Designing a nanobody against a HigA antidote protein

The target is a bacterial addiction module antidote protein of the HigA family. The site mixes hydrophobic and acidic side chains on helices with neighbouring loops rich in proline and basic residues, so a binder has to cover greasy surface without stranding charges away from water. All structures and binding effects here are computed, and none comes from an experiment.

Target sequence: MRLKSPTTTNNVSRKLPKNRPPTHPGEMLLEEFIKPLNITQTKLAQKLGVSYPRLNEIIKGRRSVTPDTALRLSYVLGMSADFWLGLQQDWDLWHAMNGPKAIEIQKLQPLSIVRENLA

Starting nanobody: EVQLLESGGGEVQPGGSLRLSCAASGFTLGYFTMSWYRQAPGKQREWVSTIFYDGKTEYAESVKGRFTISRDNAKNTLYLQMSSLRAEDTAVYYCAKILHASLLLGPPNPEPDYWGQGTLVTVKP

Numbering runs sequentially along each chain, without an antibody scheme. Each variant changes the working design, the best nanobody so far.

The first variant changes Tyr53 to Arg in CDR2. The tyrosine lies against target Pro6, Met79 and Phe83 and hydrogen-bonds to the Pro6 backbone. The result is a large predicted loss. No reliable pose emerges, plausibly because a charge suits this hydrophobic patch poorly.

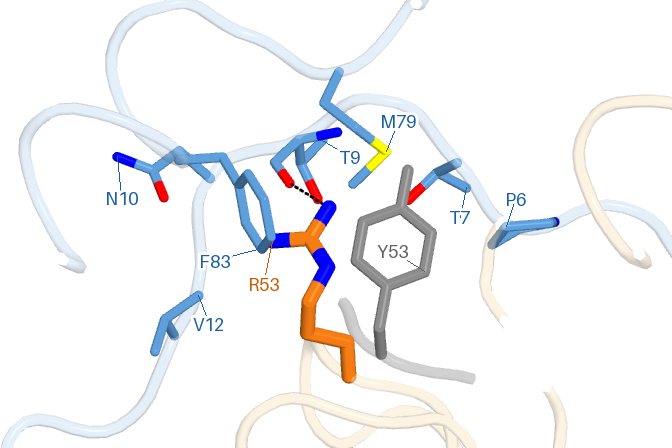
Tyr53 to Arg, with the old side chain gray, the new one orange and target residues, including Pro6, Met79 and Phe83, blue. Only one of the repeated predictions is pictured each time, with dashes for its possible hydrogen bonds; some don't hold up in repeat predictions, and the text doesn't count them.

Ala101 to Asp alters a CDR3 residue that touches target Phe33 and Leu37 and shares a backbone hydrogen bond with target Glu32. A large loss is predicted, and the binder cannot be placed with confidence. A carboxylate is probably unwelcome between hydrophobic side chains and another acid.

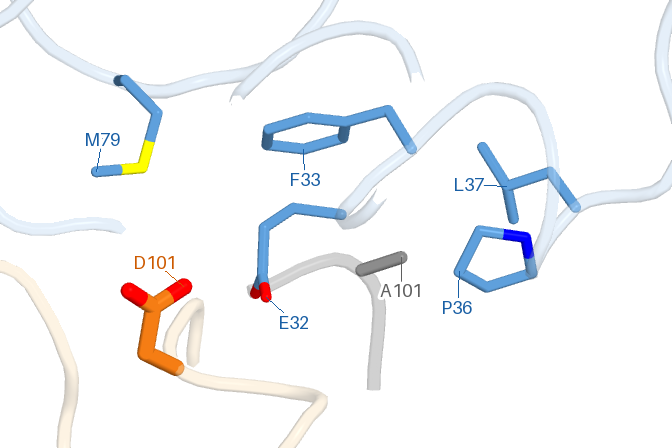
Ala101 to Asp, laid onto the earlier pose, near target Glu32, Phe33 and Leu37.

Tyr53 to Phe removes the hydroxyl from the ring that meets target Pro6, Met79 and Phe83. Predicted binding is about level, and tyrosine stays. Phenylalanine keeps only the Met79 contact, which suggests that the hydrogen bond to Pro6 is dispensable.

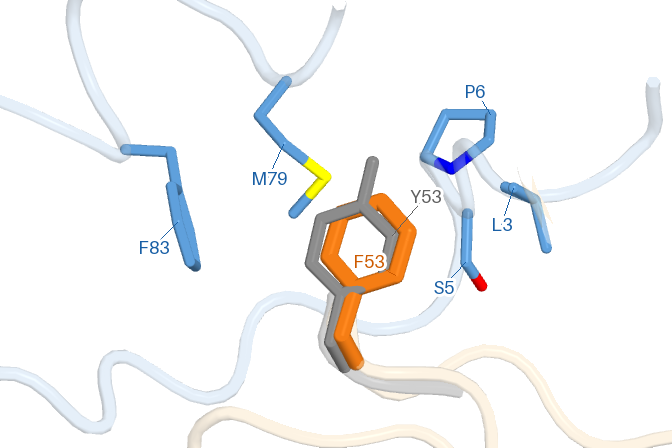
Tyr53 to Phe beside target Pro6, Met79 and Phe83.

Gly55 to Lys adds a charge at a CDR2 position with no lasting target contact. There is no clear predicted gain or loss, so glycine remains. Lysine also finds no partner, although binder Thr28 now reaches target Pro22 and binder Tyr31 reaches target Phe83.

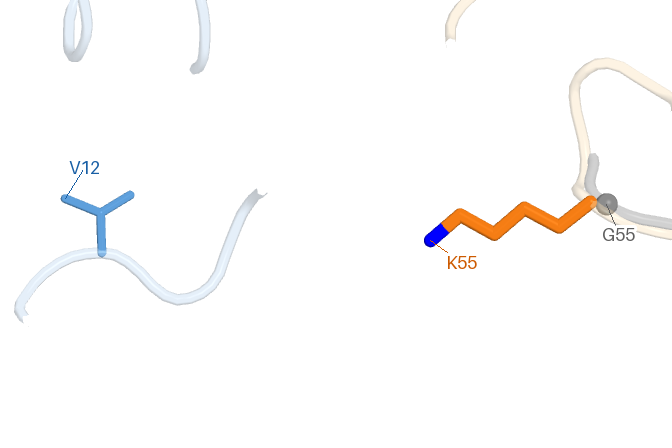
Gly55 to Lys, shown with target Val12.

Phe32 to Leu in CDR1 comes with His100 to Asp in CDR3. Both original residues touch target Met28 and Glu32; the histidine also meets target Phe33 and Met79, and its backbone hydrogen-bonds to Glu32. The pair brings a large predicted loss and no dependable pose. Repulsion between the aspartate and Glu32 is a likely contributor, but neither change is tested alone.

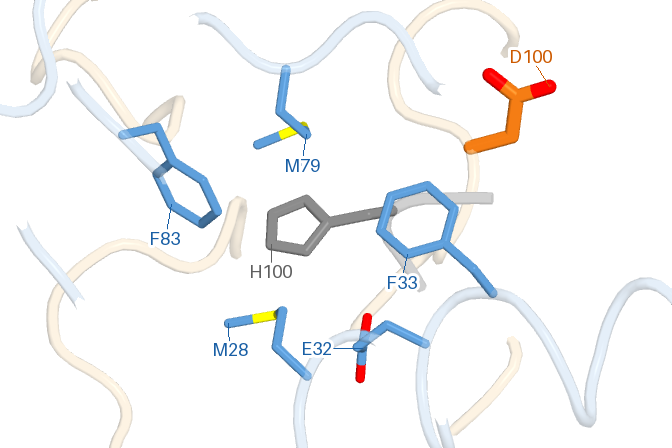
His100 to Asp, laid onto the earlier pose, among target Met28, Glu32, Phe33 and Met79.

Pro107 to Leu replaces a CDR3 residue that has no steady hold on the target. The prediction hardly moves, and the change is dropped. Leucine makes no steady contact either, and the altered packing elsewhere in the loop appears to matter little overall.

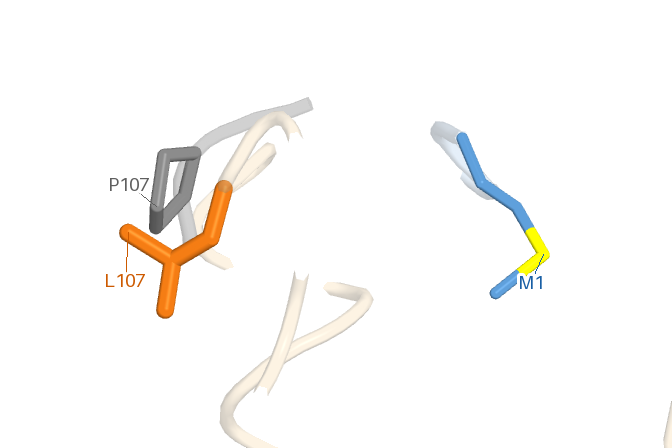
Pro107 to Leu, shown with target Met1.

The next variant combines Leu104 to His with Pro107 to Trp. The leucine rests on target Phe33 and Met79, while the proline has no regular partner. This gives a predicted gain, and both changes enter the working design. His104 keeps the Met79 contact, Trp107 grazes target Leu37, and binder Leu105 reaches target Leu77, while binder Ala101 loses its backbone hydrogen bond. These contacts do not clearly explain the gain.

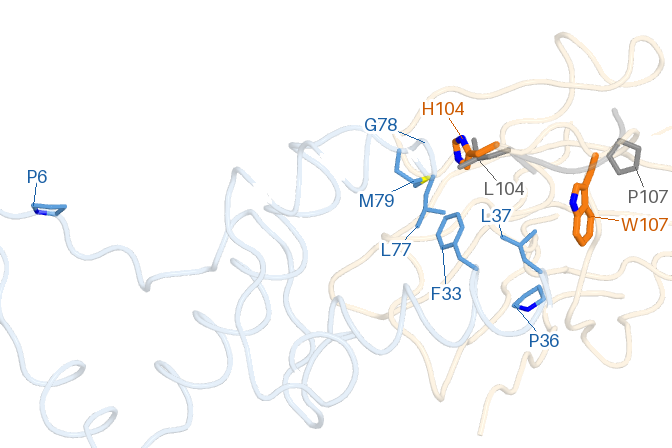
Leu104 to His and Pro107 to Trp near target Phe33, Leu37, Leu77 and Met79.

Ala101 to Lys is paired with Leu105 to Ile. At this stage the alanine only brushes target Glu32 and Phe33, and the leucine sits against target Phe33, Leu37 and Leu77. The predicted loss is large. Lys101 meets target Pro36 and Leu37, but Ile105 disengages, and binder Leu99, His100 and His104 each give up packing. Together the changes seem to unseat CDR3.

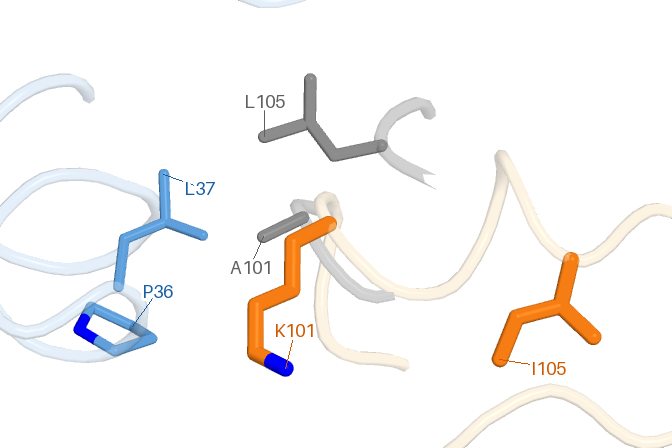
Ala101 to Lys and Leu105 to Ile, with the old binder laid onto the new pose, near target Pro36 and Leu37.

Gly26 to Glu in CDR1 accompanies His100 to Thr. The glycine just reaches target Arg20, and the histidine contacts target Met28, Glu32, Phe33 and Met79. Predicted binding is essentially unchanged, and neither is kept. Glu26 forms a salt bridge with Arg20, while Thr100 retains most of the histidine's contacts and adds a hydrogen bond to Glu32. The new polar bonds may only repay the cost of shedding water, or the changes may offset each other.

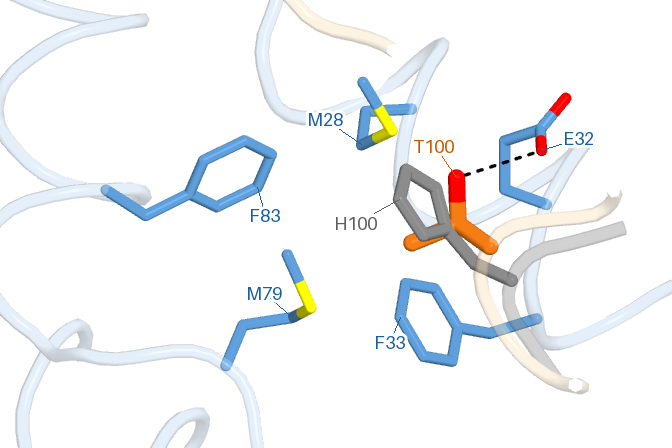
His100 to Thr among target Met28, Glu32, Phe33 and Met79.

Thr28 to Asn and Phe32 to Thr both alter CDR1, where Thr28 hydrogen-bonds to target Thr23 and Phe32 covers target Met28 and Glu32. A gain is predicted, and both are carried forward. Asn28 hydrogen-bonds to target Arg20, Thr23 and the Pro21 backbone, while Thr32 only skims Glu32. The pose shifts, bringing binder Tyr31 and His100 onto target Phe83. The wider polar network or this reseating could account for the gain.

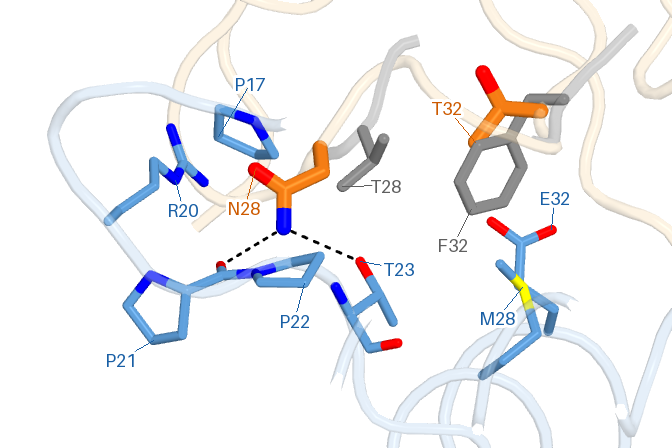
Thr28 to Asn and Phe32 to Thr with target Arg20, Pro21, Thr23, Met28 and Glu32.

Leu99 to Phe enlarges a CDR3 side chain lying against target Glu32 and Pro36. The variant shows a predicted loss. Phenylalanine touches the same residues, so the contacts offer no explanation; a flat ring may simply fit less well than leucine.

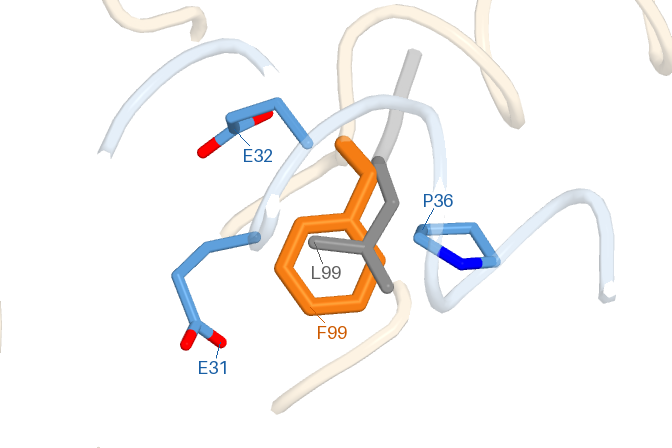
Leu99 to Phe beside target Glu31, Glu32 and Pro36.

His100 to Pro is tried with Pro108 to Lys. The histidine now touches target Met28, Glu32, Phe33 and Phe83 and bonds to Glu32 through its backbone; Pro108 has no stable contact. A large predicted loss follows. Pro100 still packs against the target and Lys108 stays unengaged, but the pose shifts and the backbone bonds from binder positions 100 and 101 to Glu32 vanish. Proline's lack of an amide hydrogen is a plausible cause, though the lysine may contribute.

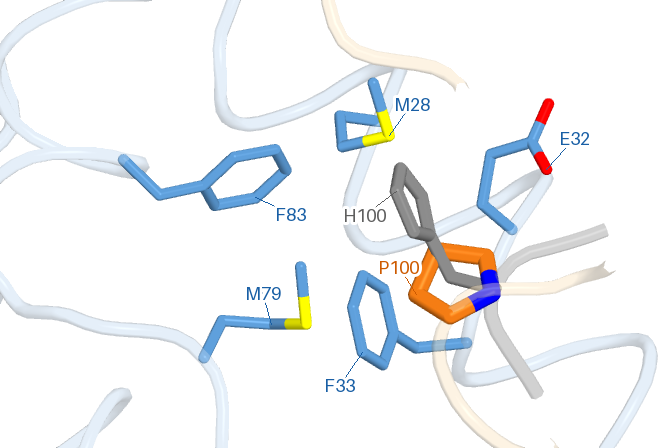
His100 to Pro among target Met28, Glu32, Phe33 and Phe83.

Ala101 to Tyr and Leu105 to Tyr put rings into CDR3. Both original residues touch target Leu37, and the alanine also meets target Pro36 and bonds to the Glu32 backbone. The outcome is a large predicted loss. Tyr101 preserves those contacts, but Tyr105 scarcely reaches Leu37 and the pose moves, suggesting that the loop cannot seat this much bulk.

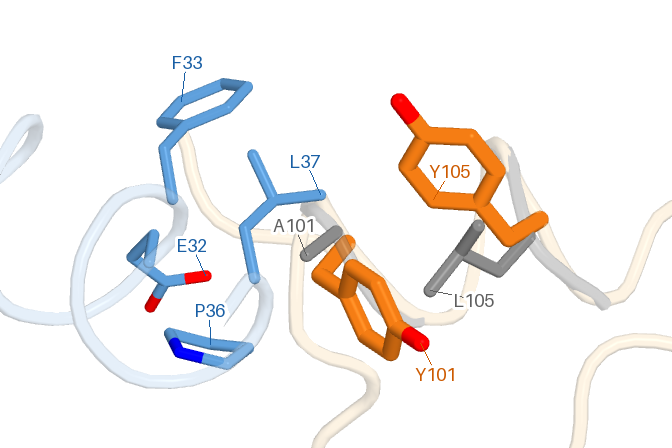
Ala101 to Tyr and Leu105 to Tyr near target Glu32, Pro36 and Leu37.

Asn28 to Trp replaces the residue that hydrogen-bonds to target Arg20, Pro21 and Thr23. It yields a predicted gain and joins the working design. Tryptophan spreads across target Leu16, Pro17, Arg20, Pro22 and Thr23, and in the shifted pose binder Tyr31 touches target Gly86 and hydrogen-bonds to its backbone. Covering this proline-rich loop with a broad ring is apparently worth more than the polar bonds given up.

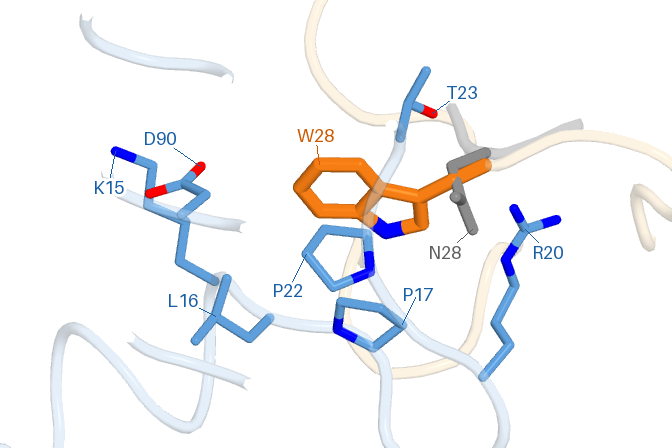
Asn28 to Trp with target Leu16, Pro17, Arg20, Pro22 and Thr23.

Tyr53 to Asn comes with Leu99 to Gly. The tyrosine rests on target Met79 and Phe83, and the leucine on target Glu32 and Pro36. The prediction is a large loss, with no trustworthy pose. Removing hydrophobic surface from both CDR2 and CDR3 probably leaves too little to anchor them.

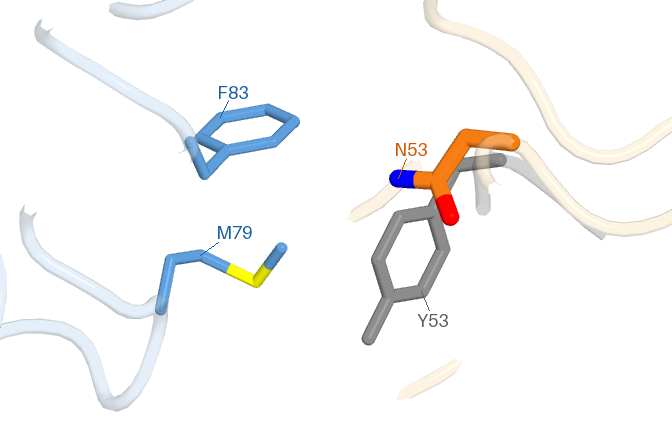
Tyr53 to Asn, laid onto the earlier pose, beside target Met79 and Phe83.

Gly30 to Leu is combined with Tyr53 to Trp. The glycine lightly contacts target Met28, and the tyrosine lies on target Met79 and Phe83. This pair produces a large predicted loss. Trp53 keeps both partners and Leu30 meets target Lys15, but the pose shifts and binder Tyr31 loses its hold on target Gly86. Extra bulk at either position may push the binder out of place.

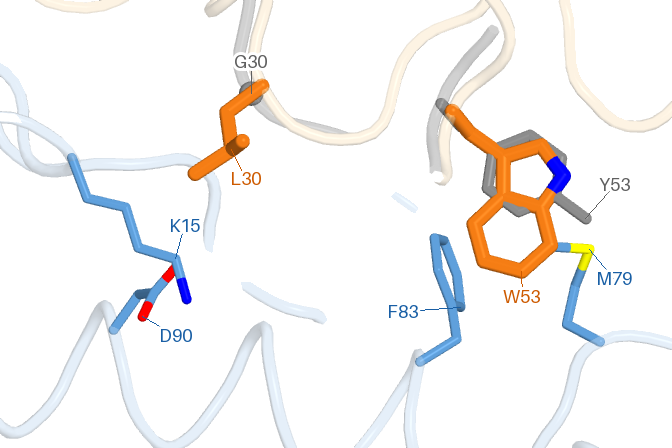
Gly30 to Leu and Tyr53 to Trp with target Lys15, Met79, Phe83 and Asp90.

The best design overall carries Thr28 to Trp (by way of Asn), Phe32 to Thr, Leu104 to His and Pro107 to Trp. It shows a large predicted gain over the start, with a confidently modelled interface.

Final nanobody: EVQLLESGGGEVQPGGSLRLSCAASGFWLGYTTMSWYRQAPGKQREWVSTIFYDGKTEYAESVKGRFTISRDNAKNTLYLQMSSLRAEDTAVYYCAKILHASLHLGWPNPEPDYWGQGTLVTVKP

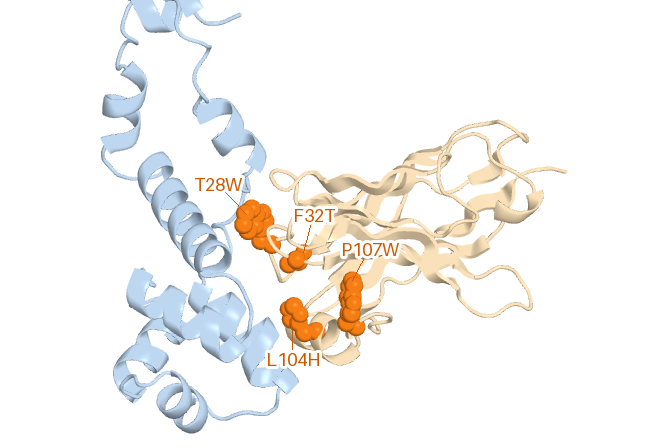
The final complex, with the target pale blue, the binder pale orange and side chains that differ from the start as orange spheres.

The predictions favor a binder with aromatic rings in CDR1 and CDR2. Trp28 covers the target loop from Leu16 to Thr23, and Tyr31 lies along the target helix from Phe83 to Asp90, hydrogen-bonding to Gly86 and Asp90. Binder position 53 suits Tyr, or about equally Phe, beside target Met79.

In CDR3, they favor keeping Leu99, a small Ala101 and Leu105 against target Pro36 and Leu37. Target Glu32 is held by a salt bridge from binder Lys97 and by the binder backbone at positions 100 and 101, with His, or possibly Thr, at 100. They argue against Arg at 53, Phe at 99 and Asp at 101. On the weaker evidence of paired changes, they also discourage Asp or Pro at 100, added bulk at 101 and 105 or at 30 and 53, and trimming the side chains at 53 and 99.